User: The target is shikimate kinase from Flavobacteriales.

Target sequence: MKIVLVGYMGSGKTTVGKELSKYLGFRFLDLDAYIEEKTGMKIAAIFKEKGELFFRKLEHQYLSEVLEKNSEIILSTGGGTPCYSGNMEVISRLTENVFYLRVSIPELVKRLSKEKEHRPLIAHIEEADLPEFFGKHLFERSPFYSLAAHTIASDGAPQDIALKIKSLLR

Starting minibinder: MLEGLSIEERVAKIAERFERDPSLMGLVLDGEPDLSGLSPEQAAFVREAEAFVKEHGDDPEVDYLYYFWREYLA

This is the structural model for those sequences.
């Protein structure tokens, strides 16, 4: 059984995925961390040295590799992964257990404001402007996330969300 | 736009513009920008920002823009 979690930054893919791993005994893997491990390069360095298109090719190749080589896995994708290279089509062909973790804009602001100064993307955005920034970015991405077989409200505690996902597995 | 600013201030101004107009990130950071279809203001920004990034690419402050770009896309 292969489980794939998709969603925006701050949606709880990692925390929910790790809780679900405890309940199922499946390996948890983060795709971005896997790419960095396999290449020996930080993703930002890949963008700088090789460019965006090169990264998207690596992402597609490693996404396919992880899902094909692991019969039991919980995979957290990058926030952009579903939006490029036909990756949602690849995911959906390999498993029905695809979960979009959807978080409301107010909850995103609440979660990410705590770490704002340490997140390059939002470090210089005034807190009052965060809802508009997240809303515009999510508007571009949500059509891809919504291709997931399941949409789960992820505003709550990771433990409760993981148990809901477990109840929907096929 | 960037005239008279420190490296740190220029990086902050470029990041602020990227937040408002994310389509410009790749044009500035990926190199060899295609300026066709841009407004005169957008083209002027891309030229100035790309030149700055190219000139100061070894300065650690400039790496912030690649982390910003990575977080937005990845």
């Amino acid at each position: 059984m292969k489980i794939v979690l998709v969603g925006y930054m701050g949606s709880g893919k990692t925390t929910v995925g790790k809780e679900l791993s405890k309940y199922l005994g499946f390996r948890f893997l983060d795709l971005d961390a896997y790419i960095e491990e396999k290449t020996g390069m930080k993703i930002a360095a890949i963008f700088k040295e090789k460019g965006e298109l090169f990264f998207r090719k690596l992402e597609h190749q490693y996404l396919s590799e992880v899902l094909e080589k692991n019969s039991e896995i919980i995979l957290s994708t990058g926030g952009g992964t579903p939006c490029y290279s036909g990756n949602m089509e690849v995911i959906s062909r390999l498993t029905e257990n695809v979960f979009y973790l959807r978080v409301s804009i107010p909850e995103l602001v609440k979660r990410l404001s705590k770490e704002k100064e340490h997140r390059p993307l939002i470090a210089h955005i005034e807190e009052a402007d965060l809802p508009e920034f997240f809303g515009k970015h999510l508007f571009e991405r949500s059509p891809f996330y919504s291709l997931a077989a399941h949409t789960i409200a992820s505003d709550g505690a990771p433990q409760d969300i993981a148990l809901k996902i477990k109840s929907l597995l096929r | 736009m960037l005239e008279g600013l420190s490296i740190e201030e220029r990086v902050a101004k470029i990041a602020e513009r990227f937040e408002r107009d994310p389509s410009l990130m790749g044009l500035v950071l990926d190199g060899e920008p295609d300026l066709s279809g841009l407004s005169p203001e957008q083209a002027a920004f891309v030229r100035e920002a790309e030149a700055f990034v190219k000139e100061h690419g070894d300065d650690p402050e400039v790496d912030y823009l690649y982390y910003f770009w990575r977080e937005y896309l990845a």

All structures and binding effects here are computed, not measured.

The binder's Glu71 touches target Arg119 and Leu121, hydrogen bonding to the latter's backbone. Rate glutamate 71 to isoleucine, with the starting design as the reference.

Advisor: Very harmful, the prediction says. The variant cannot be placed reliably, so its contacts are unknown. Isoleucine's side chain cannot hydrogen bond or complement the target's arginine, which may explain the loss.

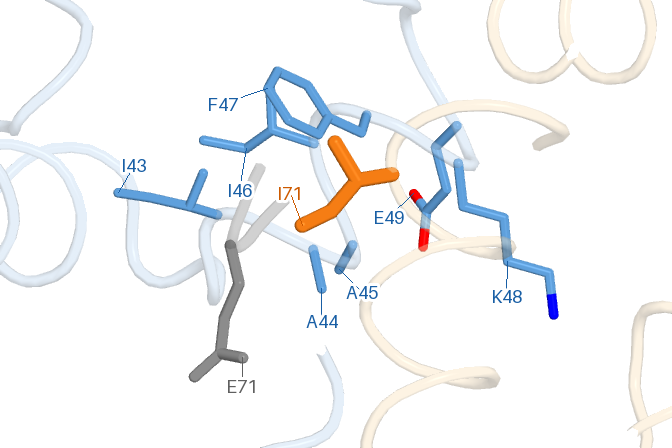
Glutamate 71 to isoleucine, overlaid on the reference pose, with the old side chain gray, the new one orange and target residues Ile43 to Glu49 blue. Each close-up shows one of several predicted models, with close polar atoms joined by dashes; the text follows the consensus of the predictions, so the two can differ.

User: Binder Leu73 rests against target Phe47 and Glu52, while its backbone hydrogen bonds to Arg56 and Arg141. Would leucine 73 to glutamate help or hurt?

Advisor: It is predicted to hurt badly. No dependable pose emerges, but a negative charge probably sits poorly between the target's Phe47 ring and acidic Glu52.

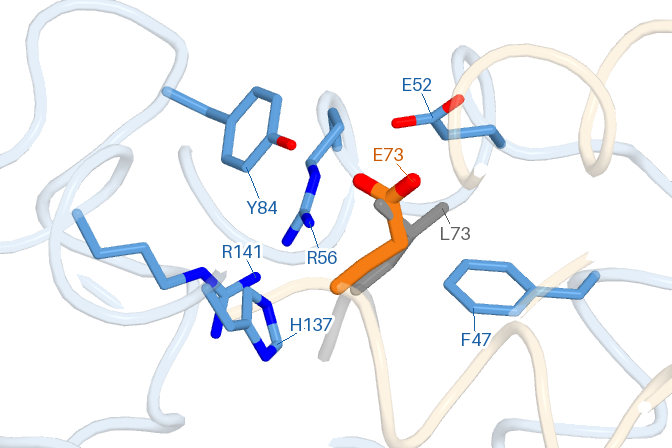
Leucine 73 to glutamate, overlaid on the reference pose, near target Phe47, Glu52, Arg56 and Arg141.

User: Is leucine 73 to histidine, at that same site, favourable or unfavourable?

Advisor: Unfavourable, as modelled. The placement is again uncertain. A rigid, polar ring may be a poor substitute for leucine's hydrophobic surface.

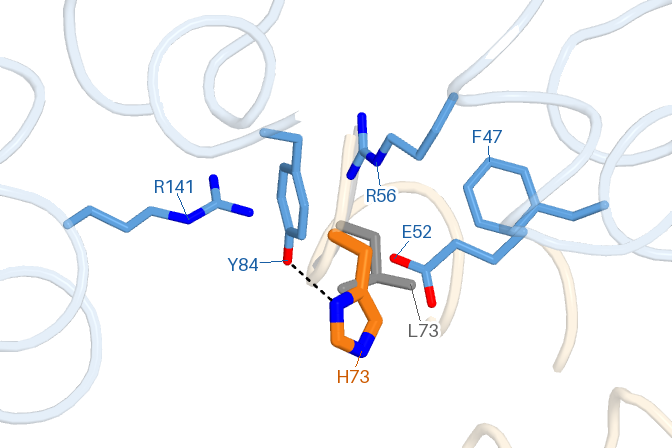
Leucine 73 to histidine, with target Phe47, Glu52 and Tyr84.

User: Is it true that leucine 73 to methionine would leave binding unaffected?

Advisor: No, predicted binding rises, and this variant becomes the reference. Met73 keeps the backbone hydrogen bonds and the contact with target Phe47, and meets Tyr84 instead of Glu52. A flexible hydrophobic chain seems to fit this aromatic patch better.

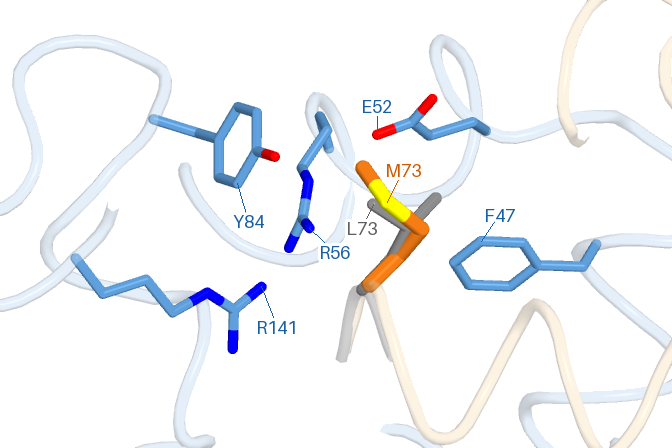
Leucine 73 to methionine, with target Phe47, Glu52 and Tyr84.

User: Binder Tyr64 lies against target Pro120 and His124, hydrogen bonding to the proline's backbone and to the histidine. Is tyrosine 64 to histidine an improvement over the reference?

Advisor: No, it is predicted to be on par, so tyrosine stays. His64 makes no lasting contact with the target, suggesting that tyrosine's interactions contribute little.

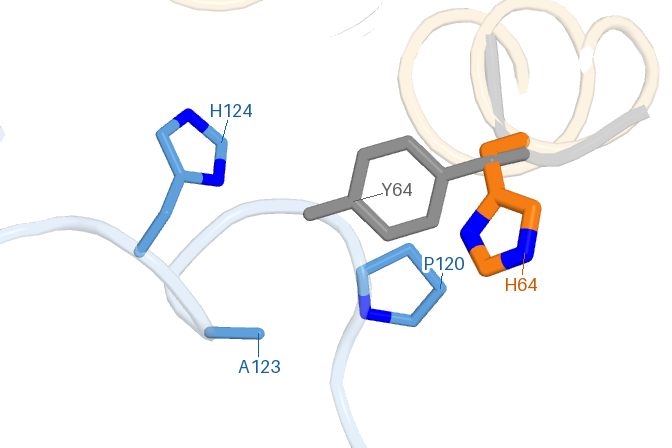
Tyrosine 64 to histidine, beside target Pro120, Ala123 and His124.

User: Binder Arg70 forms a salt bridge with target Asp32 and touches Ile43, Ala44 and Phe47. Would arginine 70 to leucine make binding worse or better?

Advisor: Worse, by prediction. Leu70 keeps the nonpolar contacts but loses the salt bridge, so arginine's charged tip probably adds something that packing alone cannot.

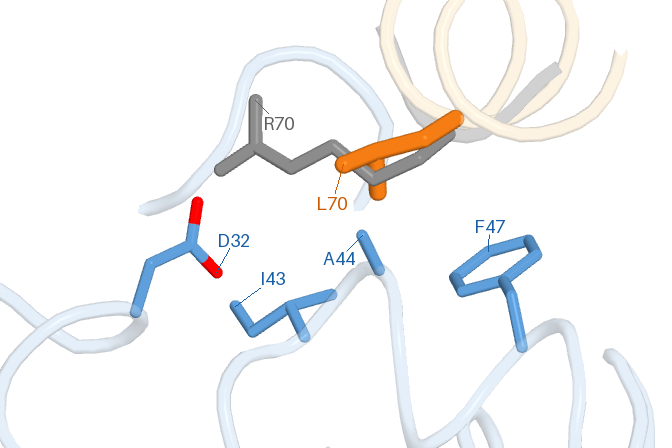
Arginine 70 to leucine, with target Asp32, Ile43, Ala44 and Phe47.

User: Binder Phe68 sits on target Pro120 and Leu121. Rate phenylalanine 68 to methionine.

Advisor: Beneficial, according to the prediction, and Met68 joins Met73 in the reference. It touches the same residues, while binder Glu19 gains contact with target His124 and binder Asp30 hydrogen bonds to the backbone of target Glu52. A more pliable side chain may let the binder settle better against this loop.

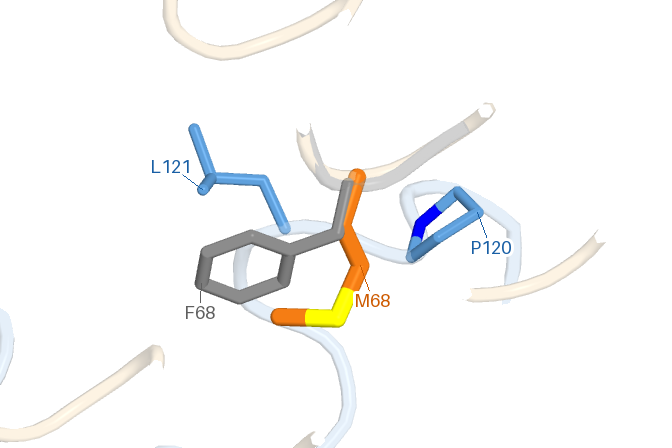
Phenylalanine 68 to methionine, beside target Pro120 and Leu121.

User: Binder Trp69 leans on target Phe47 and Glu52. Would tryptophan 69 to tyrosine help or hurt?

Advisor: Neither, really, as computed, so tryptophan stays. Tyr69 keeps both contacts, suggesting that either aromatic ring serves. Binder Asp30 loses its hydrogen bond, perhaps offset by binder Glu19 forming one to target His124, and by binder Tyr66 and Met73 reaching target Phe47 and Glu52, respectively.

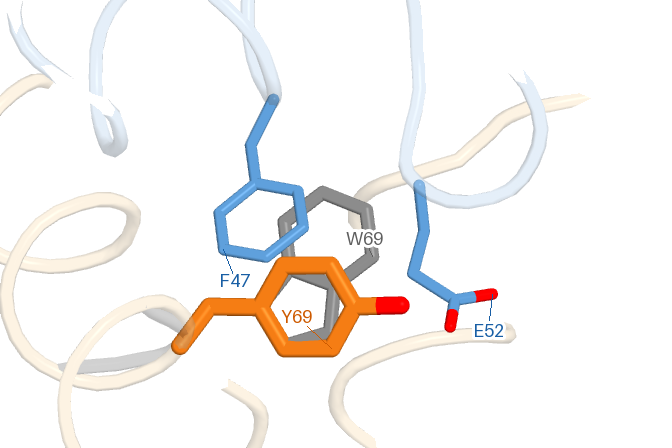
Tryptophan 69 to tyrosine, with target Phe47 and Glu52.

User: Glu19, on the binder's first helix, touches target His124 and Ile125. Would glutamate 19 to lysine leave binding unaffected?

Advisor: No, predicted binding drops. Lys19 still touches target Ile125 and hydrogen bonds to the His124 backbone, while binder Ala74 loses contact with target Phe55. The local contacts do not readily explain the drop.

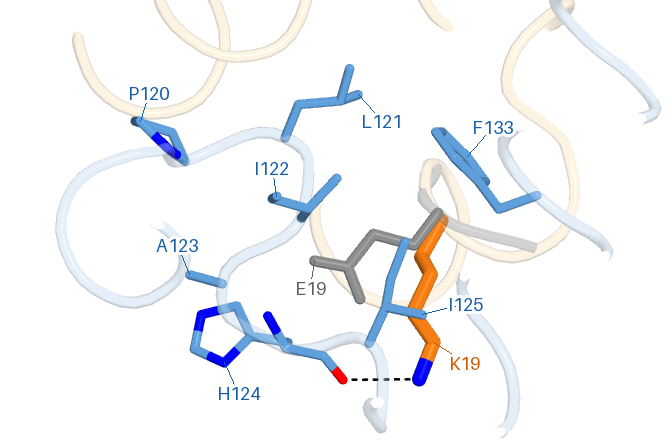
Glutamate 19 to lysine, near target His124, Ile125 and Phe133.

User: Binder Tyr67 contacts target Ala44 and Pro120. Is tyrosine 67 to glutamate an improvement over the reference?

Advisor: Yes, a predicted improvement, and the mutation is carried forward. Glu67 touches only target Pro120, and binder Tyr64 loses its hydrogen bond to that residue's backbone. These losses do not explain the gain, though longer-range attraction to the target's basic residues might.

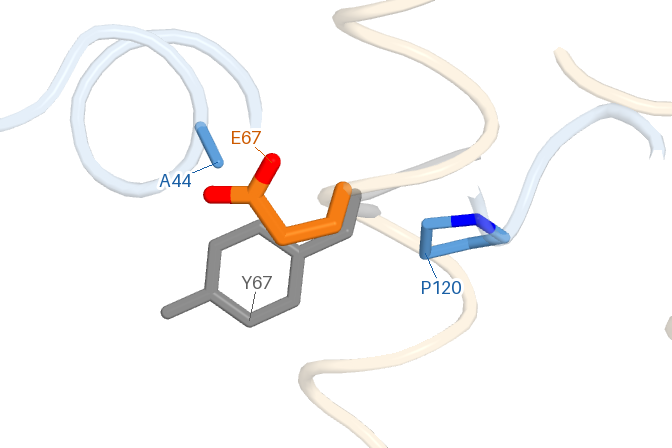
Tyrosine 67 to glutamate, with target Ala44 and Pro120.

User: Binder Glu19 now hydrogen bonds to target His124 and packs against it and Ile125. Hypothetically, would glutamate 19 to isoleucine make binding worse or better?

Advisor: Neither, in the prediction, so glutamate stays. Ile19 nestles against target Leu121, Ile125 and Phe133, and this hydrophobic packing plausibly makes up for the lost hydrogen bond.

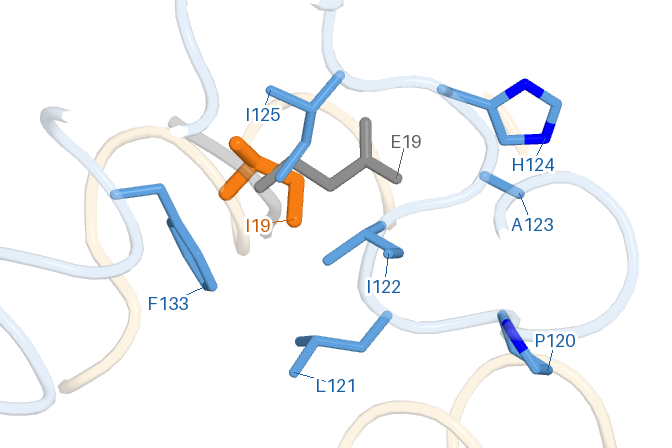
Glutamate 19 to isoleucine, near target Leu121, His124, Ile125 and Phe133.

User: Binder Tyr64 now touches just target Pro120. Rate tyrosine 64 to phenylalanine.

Advisor: Its predicted effect is neutral, and the reference stands. Phe64 lies against target Pro120 and His124, so the hydroxyl appears dispensable.

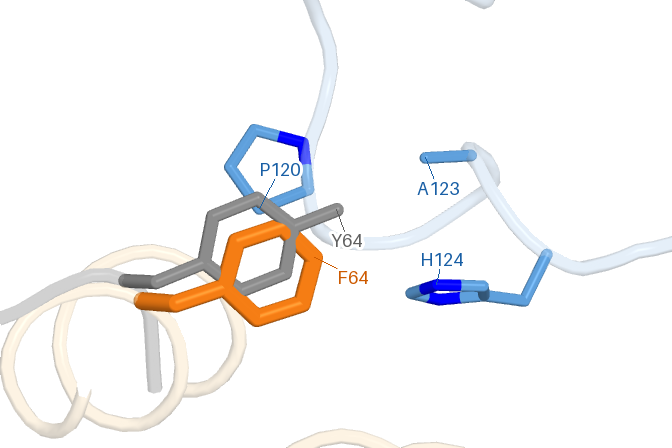
Tyrosine 64 to phenylalanine, beside target Pro120, Ala123 and His124.

User: Binder Met73 touches target Phe47, with backbone hydrogen bonds to Arg56 and Arg141. Would methionine 73 to tyrosine help or hurt?

Advisor: It is expected to hurt. Tyr73 keeps those interactions and adds contact with target Glu52, but binder Asp30 loses its hydrogen bond to that residue's backbone. The bulky ring may nudge the neighbouring interface out of place.

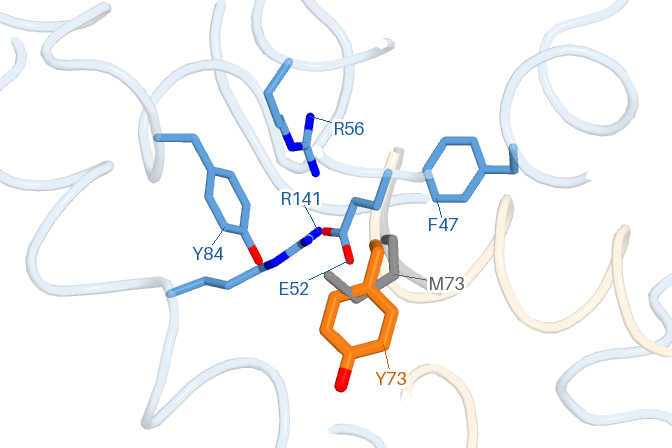
Methionine 73 to tyrosine, with target Phe47, Glu52, Arg56 and Arg141.

User: Binder Tyr66 rests on target Lys48. State whether tyrosine 66 to methionine is favourable or unfavourable.

Advisor: Strongly unfavourable, as predicted. There is no trustworthy pose to read contacts from. The flat ring may support target Lys48, which in the reference also pairs with binder Asp63 and the backbone of binder Gly57.

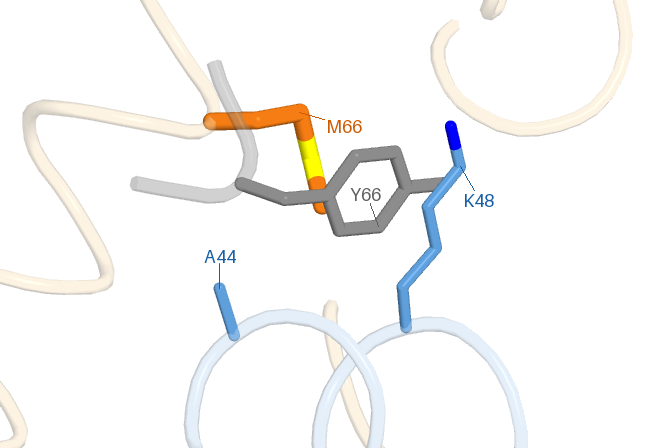
Tyrosine 66 to methionine, beside target Ala44 and Lys48.

User: Binder Trp69 still lies against target Phe47 and Glu52. Is it true that tryptophan 69 to arginine would leave binding unaffected?

Advisor: No, modelled binding drops. Arg69 forms a salt bridge with target Glu52, but the ring's packing disappears, as does binder Asp30's hydrogen bond. Aromatic coverage seems worth more here than a charge pair.

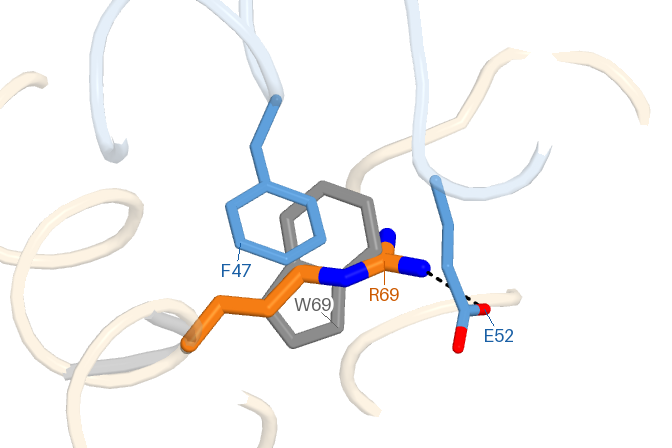
Tryptophan 69 to arginine, with target Phe47 and Glu52.

User: Which variant ranks best overall?

Advisor: The one combining leucine 73 to methionine, phenylalanine 68 to methionine and tyrosine 67 to glutamate. It is predicted to bind far better than the start, with a confidently modelled interface.

Final sequence: MLEGLSIEERVAKIAERFERDPSLMGLVLDGEPDLSGLSPEQAAFVREAEAFVKEHGDDPEVDYLYEMWREYMA

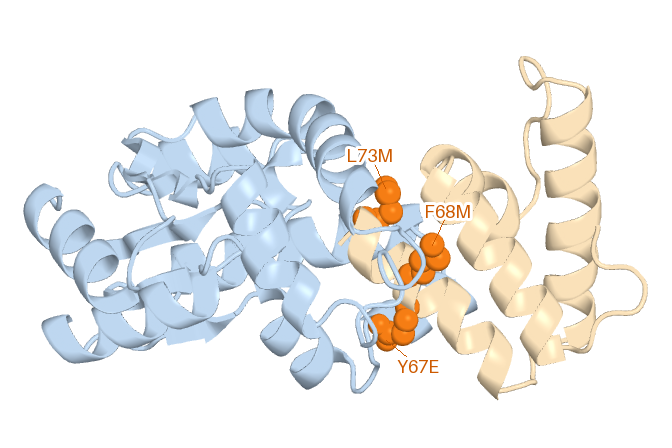
The final complex, with the target pale blue, the binder pale orange and the side chains that differ from the start as orange spheres.

User: What does this target want from a binder?

Advisor: The predictions favour an interface carried by the binder's fourth helix. They prefer Tyr66 against target Lys48, Glu71 beside target Arg119 and Leu121, and Arg70 over target Ile43, Ala44 and Phe47. Flexible, hydrophobic methionine suits both position 68, on target Pro120 and Leu121, and position 73, on target Phe47. Position 69 favours tryptophan or tyrosine, and position 67 glutamate over tyrosine.

Binder Tyr72 packs against target Leu121, Phe133 and His137, and binder Ala74 makes backbone hydrogen bonds with target Gly79 and Gly80, though no variant tests either. Binder position 64 tolerates histidine or phenylalanine, and position 19 accepts isoleucine.

The predictions argue most strongly against isoleucine at 71, methionine at 66 and glutamate at 73. They also disfavour histidine or tyrosine at 73, leucine at 70, arginine at 69 and lysine at 19.